Sequential edits to a nanobody against an LSM domain-containing protein from Cytophagales

The target is an LSM domain-containing protein from Cytophagales, and the sequence used here may be one domain of it.

Target sequence: MGTRQLRLNDSVQIRKRIQEFVGKTISIVLTDNTAMFGVLEKADESKIVLKNMRMKNVSYTFDKIAEVYFDTNA

Starting nanobody, numbered sequentially from its first residue: QVQLVESGGGLVQAGGSLRLSCAASGYTSSIVIMGWYRQAPGKERELVAGIATGSGLTYYADSVKGRFTISRDNAKNTVYLQMNSLKPEDTAVYYCAAATLGSGDNPYWGQGTQVTVSS

This is the structural model for those sequences.
């Protein structure tokens, strides 16, 4: 049984699809190559809010996000 | 809205093991992360381990990797912390925490359970 993972590395695709994953665990890579994961709390036109594993909400504007990963095998 | 009840703390000799339990009740379907924090005297509360309830993805502090294991019983809304190879440095009050999408930066907390590791 394989896990399929969707990788988005284009800002247009990230903005287009991110709402599909509200409430789910995602991974992100920032433009400074920092990687992290958490639960997608919400997203709007300018930013996402990620609930990290320390249970804190942190906002990232889309221009700071290089990549997003989600599991597509639902 | 969410209540957390911890159990399993106690006094143990170095090298020993303990298993902590945290049972969640109330509006448990809204919980997205559960985890364990600890606070030793004179230190800040620190995250020990966490688990995302949907994906099962886990996280561990470096100081406990390989010795502690977090797990979850989805049917009972209960998380466990298996603590092996305990060291005196693990002595702390251990708190269960649960976050919901609406909790902001303020998760729900248990009352805490003391773990004391003697040499």
């Amino acid at each position: 049984m394989g896990t399929r993972q969707l990788r988005l590395n284009d800002s247009v695709q990230i903005r287009k699809r991110i709402q599909e994953f509200v409430g789910k665990t995602i991974s992100i890579v920032l433009t400074d190559n920092t990687a992290m994961f958490g639960v997608l709390e919400k997203a709007d036109e300018s930013k996402i809010v990620l609930k990290n594993m320390r249970m804190k909400n942190v906002s990232y504007t889309f221009d700071k996000i290089a990549e997003v990963y989600f599991d597509t095998n639902a | 809205q969410v209540q957390l009840v911890e159990s399993g703390g106690g006094l143990v000799q170095a090298g020993g093991s303990l298993r902590l339990s945290c049972a969640a009740s109330g509006y448990t379907s809204s919980i997205v992360i559960m985890g364990w924090y600890r606070q030793a005297p004179g230190k800040e509360r620190e995250l020990v381990a966490g688990i995302a309830t949907g994906s099962g993805l886990t996280y561990y502090a470096d100081s406990v990797k390989g010795r502690f294991t977090i797990s979850r019983d989805n049917a009972k809304n209960t998380v466990y912390l298996q603590m092996n190879s305990l060291k005196p440095e693990d002595t702390a009050v251990y708190y269960c925490a649960a976050a919901t999408l609406g909790s902001g930066d303020n998760p729900y907390w248990g009352q805490g359970t003391q773990v004391t590791v003697s040499s």

All structures here are computed models, and every change in binding is a model's prediction, not a laboratory observation.

The first round makes two edits to the starting design, L57S in CDR2 and D105S in CDR3. L57 packs on the target's F37. D105 lies against the target's K56, bonds to it through its own backbone, and uses its side chain to hydrogen-bond the backbone of N57. Predicted binding is strongly reduced, and the starting design remains the baseline. The model gives no reliable placement for either serine, so new contacts cannot be read. Serine is smaller than both residues it replaces, which may leave both contacts poorly filled, but the round does not separate the two edits.

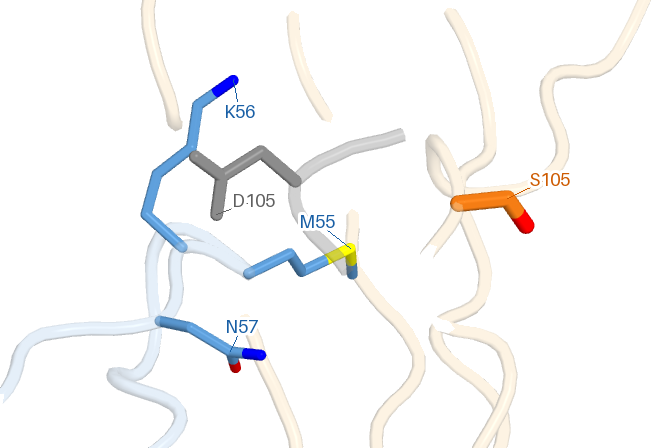
D105S in orange over the old side chain in gray, laid onto the earlier design's pose, with the target's M55, K56 and N57 in blue. These views use one predicted model apiece and draw its polar contacts as dashes; some don't hold up in repeat predictions, and the text doesn't count them.

The next round combines T53I and Y59D in CDR2 with D105N in CDR3. T53 has no lasting contact with the target, Y59 packs on the target's M53, and D105 makes the K56 and N57 contacts already described. Predicted binding is improved, and all three edits enter the baseline. I53 still makes no lasting contact, D59 still packs on M53, and N105 keeps its packing on K56 and its side-chain bond to the N57 backbone. The backbone bond to K56 is no longer seen, nor is the packing of the binder's Y37 on the target's M55. The contacts therefore do not explain the gain, and no single edit can be credited.

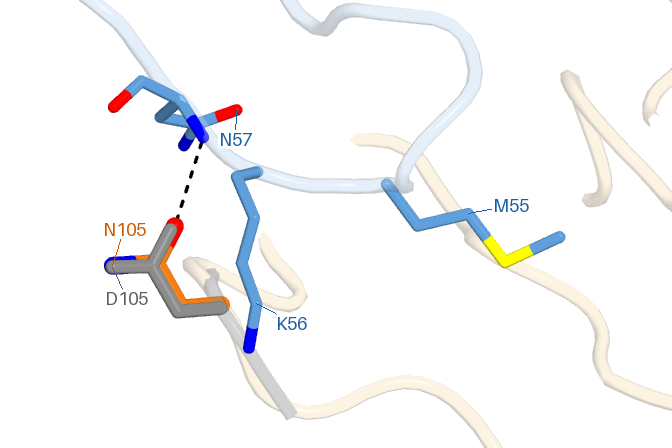
D105N beside the target's M55, K56 and N57.

L57G is then tried alone. In the current baseline L57 packs on the target's T25 and F37. Predicted binding is essentially unchanged, and the baseline stays as it is. G57 keeps only slight contact with F37 and M53. Glycine has no side chain to fill the space, so the leucine's packing probably contributes little by itself.

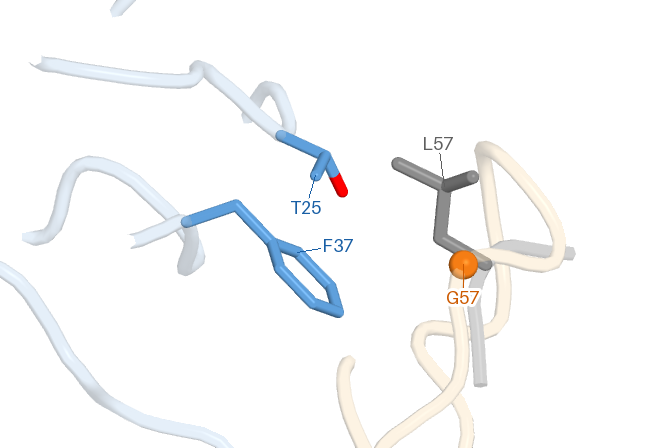
L57G beside the target's T25 and F37.

Another single edit, L101V, falls in CDR3, where L101 packs on the target's G23 and E41. The modelled interface deteriorates, and L101 is retained. V101 only grazes the same two residues, plausibly because valine's side chain is shorter.

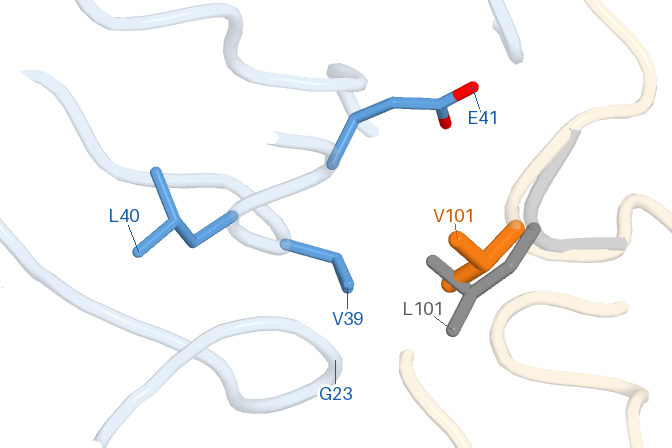
L101V beside the target's G23, V39, L40 and E41.

Three edits come together in the following round: S55D and D59P in CDR2, and G102K in CDR3. S55 hydrogen-bonds and packs on the target's T25, D59 packs on M53, and G102 bonds to E41 through its backbone. Predicted binding is strongly reduced, so none is carried forward. No dependable pose emerges from which to read replacement contacts. Proline is rigid and may disturb the loop, but the damage cannot be assigned to any one edit.

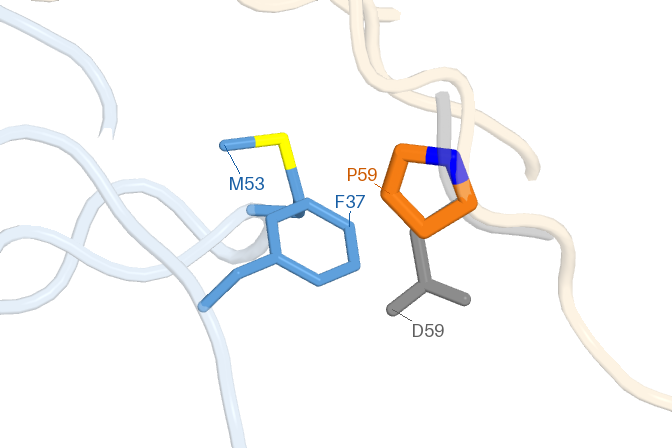
D59P, laid onto the earlier design's pose, beside the target's F37 and M53.

D59F tests the same CDR2 position alone, replacing the aspartate that packs on the target's M53. The result is a large predicted loss of binding, and D59 stays in the baseline. The model does not place F59 with confidence. Phenylalanine lacks the polar group that both aspartate and the original tyrosine carry, which may matter here, though the contacts do not show why.

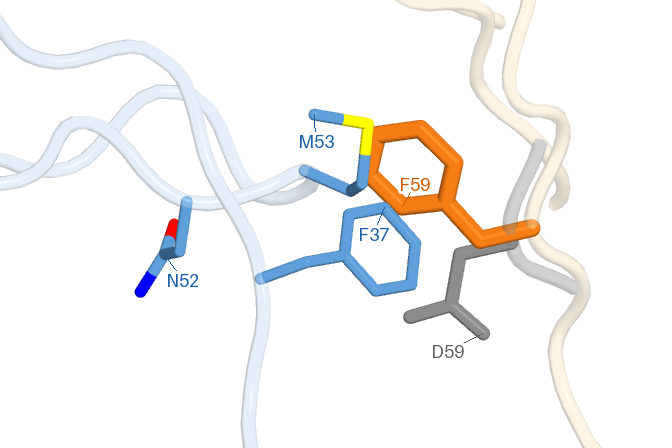
D59F, laid onto the earlier design's pose, beside the target's F37, N52 and M53.

N105V also stands alone. N105 packs on the target's K56, and its side chain hydrogen-bonds the backbone of N57. Predicted binding is again strongly reduced, and the baseline keeps N105. V105 makes only marginal contact with M55 and N57. Valine's side chain cannot form a hydrogen bond, so losing the bond to N57 is a likely part of the cost.

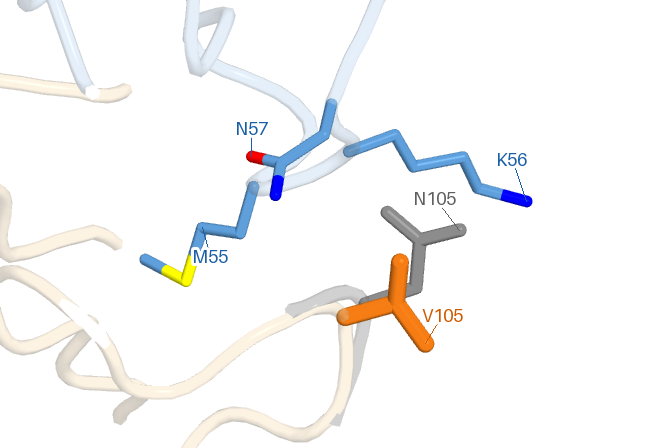
N105V beside the target's M55, K56 and N57.

S103A and G104V change neighbouring CDR3 residues together. S103 lies at the edge of contact with the target's E41 and K51, while G104 bonds to K51 through its backbone. Predicted binding is reduced, and neither edit is adopted. A103 has only slight contact with E41, V104 has no lasting contact, and the unedited N105 loses both its packing on K56 and its bond to N57. The pair may shift this part of the loop, but their effects are not separable.

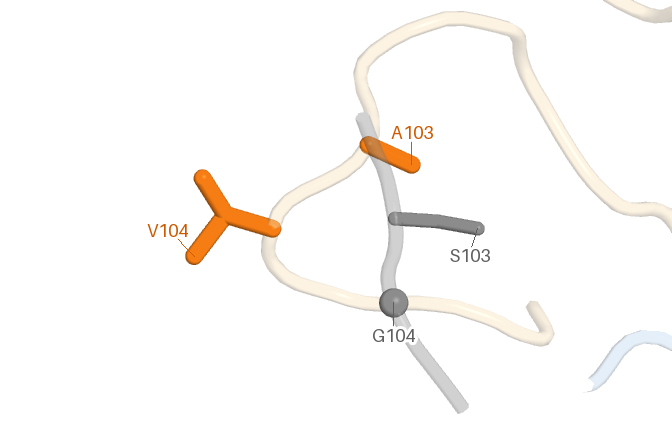
G104V and S103A, with the old binder laid onto the new pose; no target residue is close enough to be drawn.

The next pair is A52K in CDR2 and A97V in CDR3. A52 packs on the target's M53, and A97 packs on M55. Predicted binding falls sharply, and both alanines remain. Neither new side chain has a trustworthy position. A long, charged lysine is a poor match for a small site against a methionine, which may contribute, but the effect of A97V is not isolated.

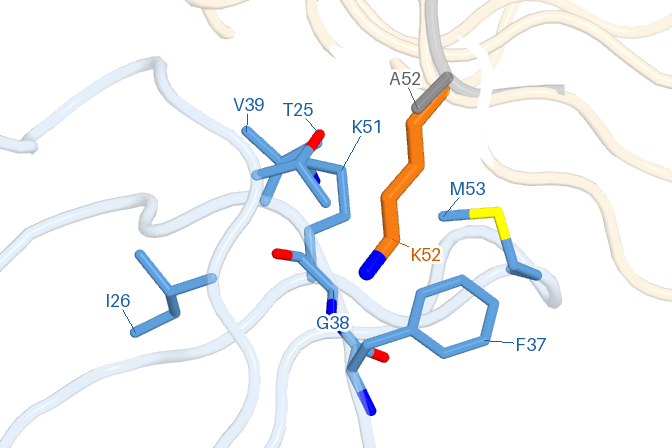
A52K, laid onto the earlier design's pose, beside the target's T25, I26, F37, G38, V39, K51 and M53.

S103D, G104N and N105D now alter three consecutive CDR3 residues. S103 has slight contact with E41 and K51, G104 makes its backbone bond to K51, and N105 holds K56 and the N57 backbone. Predicted binding is unchanged within the model's resolution, and the baseline is kept. D103 forms a salt bridge with K51, N104 makes no lasting contact, and D105 packs on K56 and N57 while keeping its side-chain bond to the N57 backbone. The new charge pairing may offset the lost backbone bond.

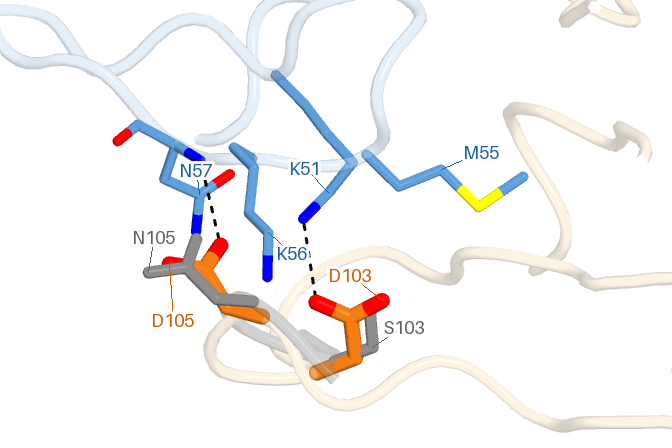
N105D and S103D beside the target's K51, M55, K56 and N57.

T58V is a single CDR2 edit at a residue that only brushes the target's F37. It leaves predicted binding about level, and T58 stays. V58 touches F37 just as lightly, so the threonine's hydroxyl is probably not important here.

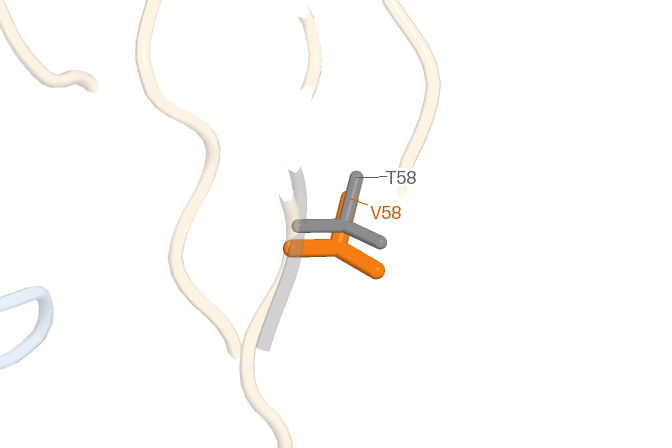
T58V, with no target residue close enough to be drawn.

D59F returns, this time with L101Y and P107V in CDR3. D59 packs on the target's M53, L101 on G23 and E41, and P107 on M55. Predicted binding is strongly reduced, and the baseline does not change. The new contacts remain unresolved. D59F alone has already given a large predicted loss, so this round says little about L101Y or P107V.

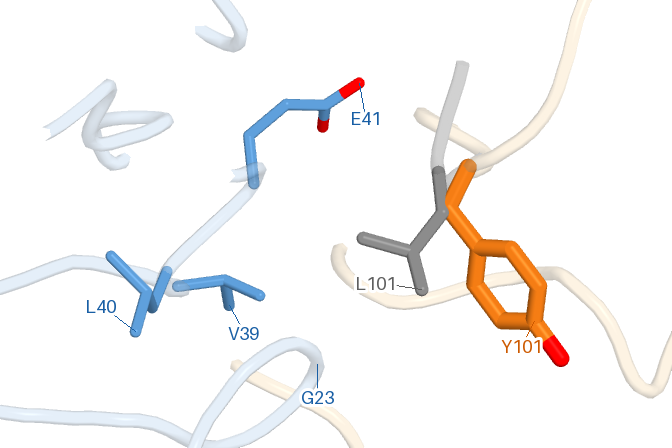
L101Y, laid onto the earlier design's pose, beside the target's G23, V39, L40 and E41.

I33S in CDR1, T58N in CDR2 and T100R in CDR3 form the next set. I33 packs on the target's V39, K51, M53 and M55, whereas T58 only brushes F37 and T100 only brushes E41 and K51. The modelled interface deteriorates severely, and all three original residues stay. No new contact can be read reliably. Swapping a greasy isoleucine for a small, polar serine is a plausible cause, though the other edits may share in it.

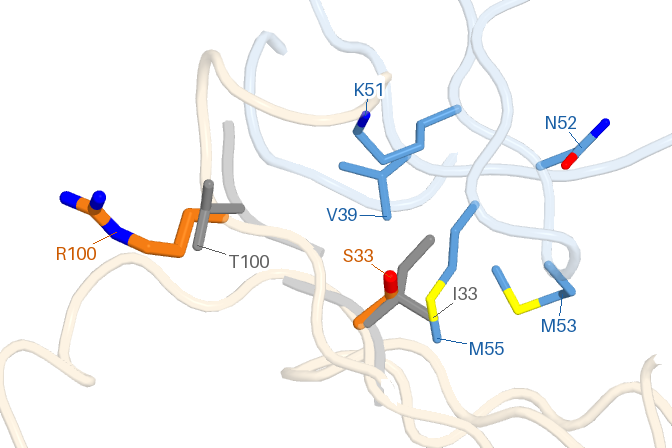
I33S and T100R, laid onto the earlier design's pose, beside the target's V39, K51, N52, M53 and M55.

G50A adds a single methyl group in CDR2, where G50 has marginal contact with the target's M53. Predicted binding is improved, and A50 joins the baseline. It now packs on M53, and the added nonpolar surface is the likely reason.

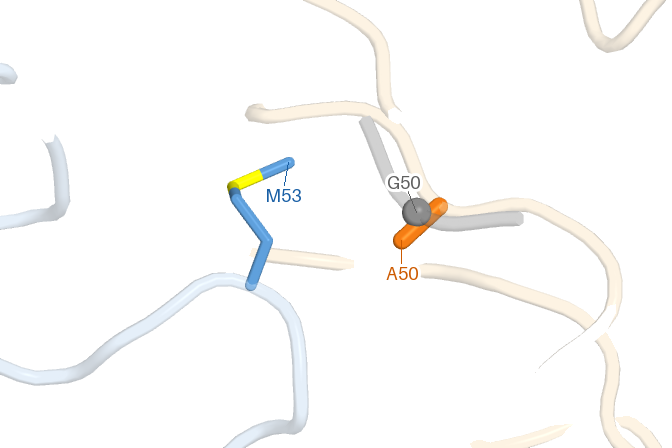
G50A beside the target's M53.

T58A in CDR2 and L101M in CDR3 are made together. T58 brushes the target's F37, and L101 packs on G23 and E41. Predicted binding is improved once more, and both edits are carried forward. A58 still only brushes F37, and M101 packs on the same two residues as leucine did. Elsewhere, V32 gains packing on K51 and D59 gains packing on F37. These additions may help, but the round does not show which edit brings them.

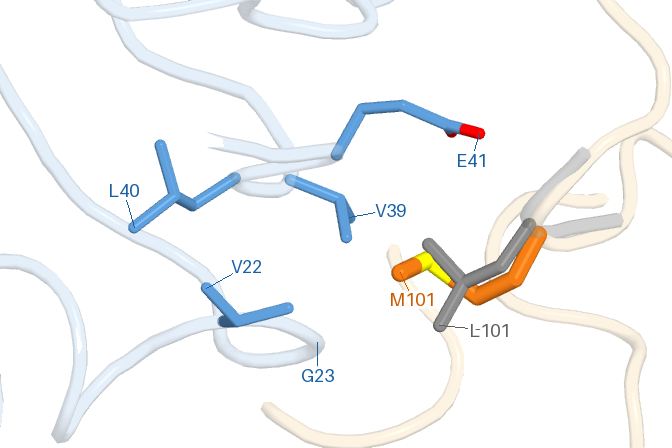
L101M beside the target's V22, G23, V39, L40 and E41.

The following round joins G35F in CDR1 with I51D and A58I in CDR2. G35 has slight contact with the target's M55, I51 with M53, and A58 with F37. Predicted binding is strongly reduced, and the baseline stands. The model offers no firm placement for the new residues. A bulky ring in place of glycine and a charge in place of isoleucine could each be disruptive, but neither is tested alone.

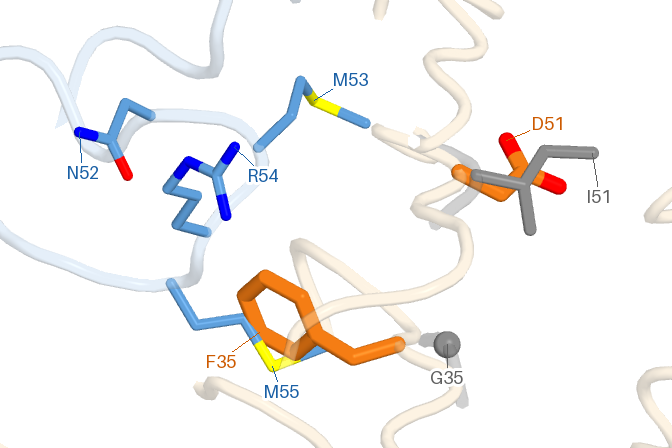
G35F and I51D, laid onto the earlier design's pose, beside the target's N52, M53, R54 and M55.

The overall best design is therefore the baseline carrying G50A, T53I, T58A, Y59D, L101M and D105N, with predicted binding far better than that of the starting nanobody.

Final nanobody: QVQLVESGGGLVQAGGSLRLSCAASGYTSSIVIMGWYRQAPGKERELVAAIAIGSGLADYADSVKGRFTISRDNAKNTVYLQMNSLKPEDTAVYYCAAATMGSGNNPYWGQGTQVTVSS

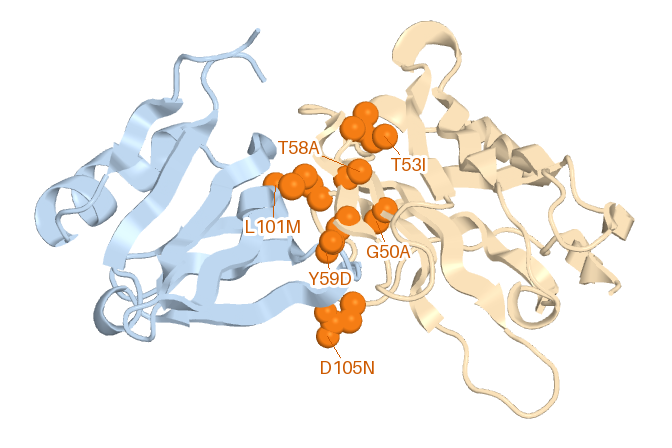
The whole final complex, with the target in pale blue, the binder in pale orange, and the side chains that differ from the start as orange spheres.

For this target, the predictions favor a mostly nonpolar centre with polar contacts around it. In the final model, I33 covers V39, K51, M53 and M55, while A50 and A52 pack on M53, and A97, A99 and P107 on M55. Small nonpolar residues suit the CDR2 sites facing M53: G50A is the clearest single gain, and A52K appears only in a losing pair. Position 101 favors a long nonpolar side chain against G23 and E41; valine is predicted to be weaker, while methionine appears in an improved pair.

Position 105 needs a side chain that can bond to the N57 backbone while resting on K56. Asparagine and aspartate both do this, and valine is a poor substitute. At position 59, aspartate is favored and phenylalanine is best avoided. Position 57 tolerates glycine, and position 58 tolerates valine or alanine, so neither seems to carry much of the interface. S55 bonds to T25, and the backbones of G102 and G104 reach E41 and K51, but their importance is less certain because edits there were never tested alone. Bulky or charged replacements at G35 and I51 also deserve caution, on the evidence of one combined round.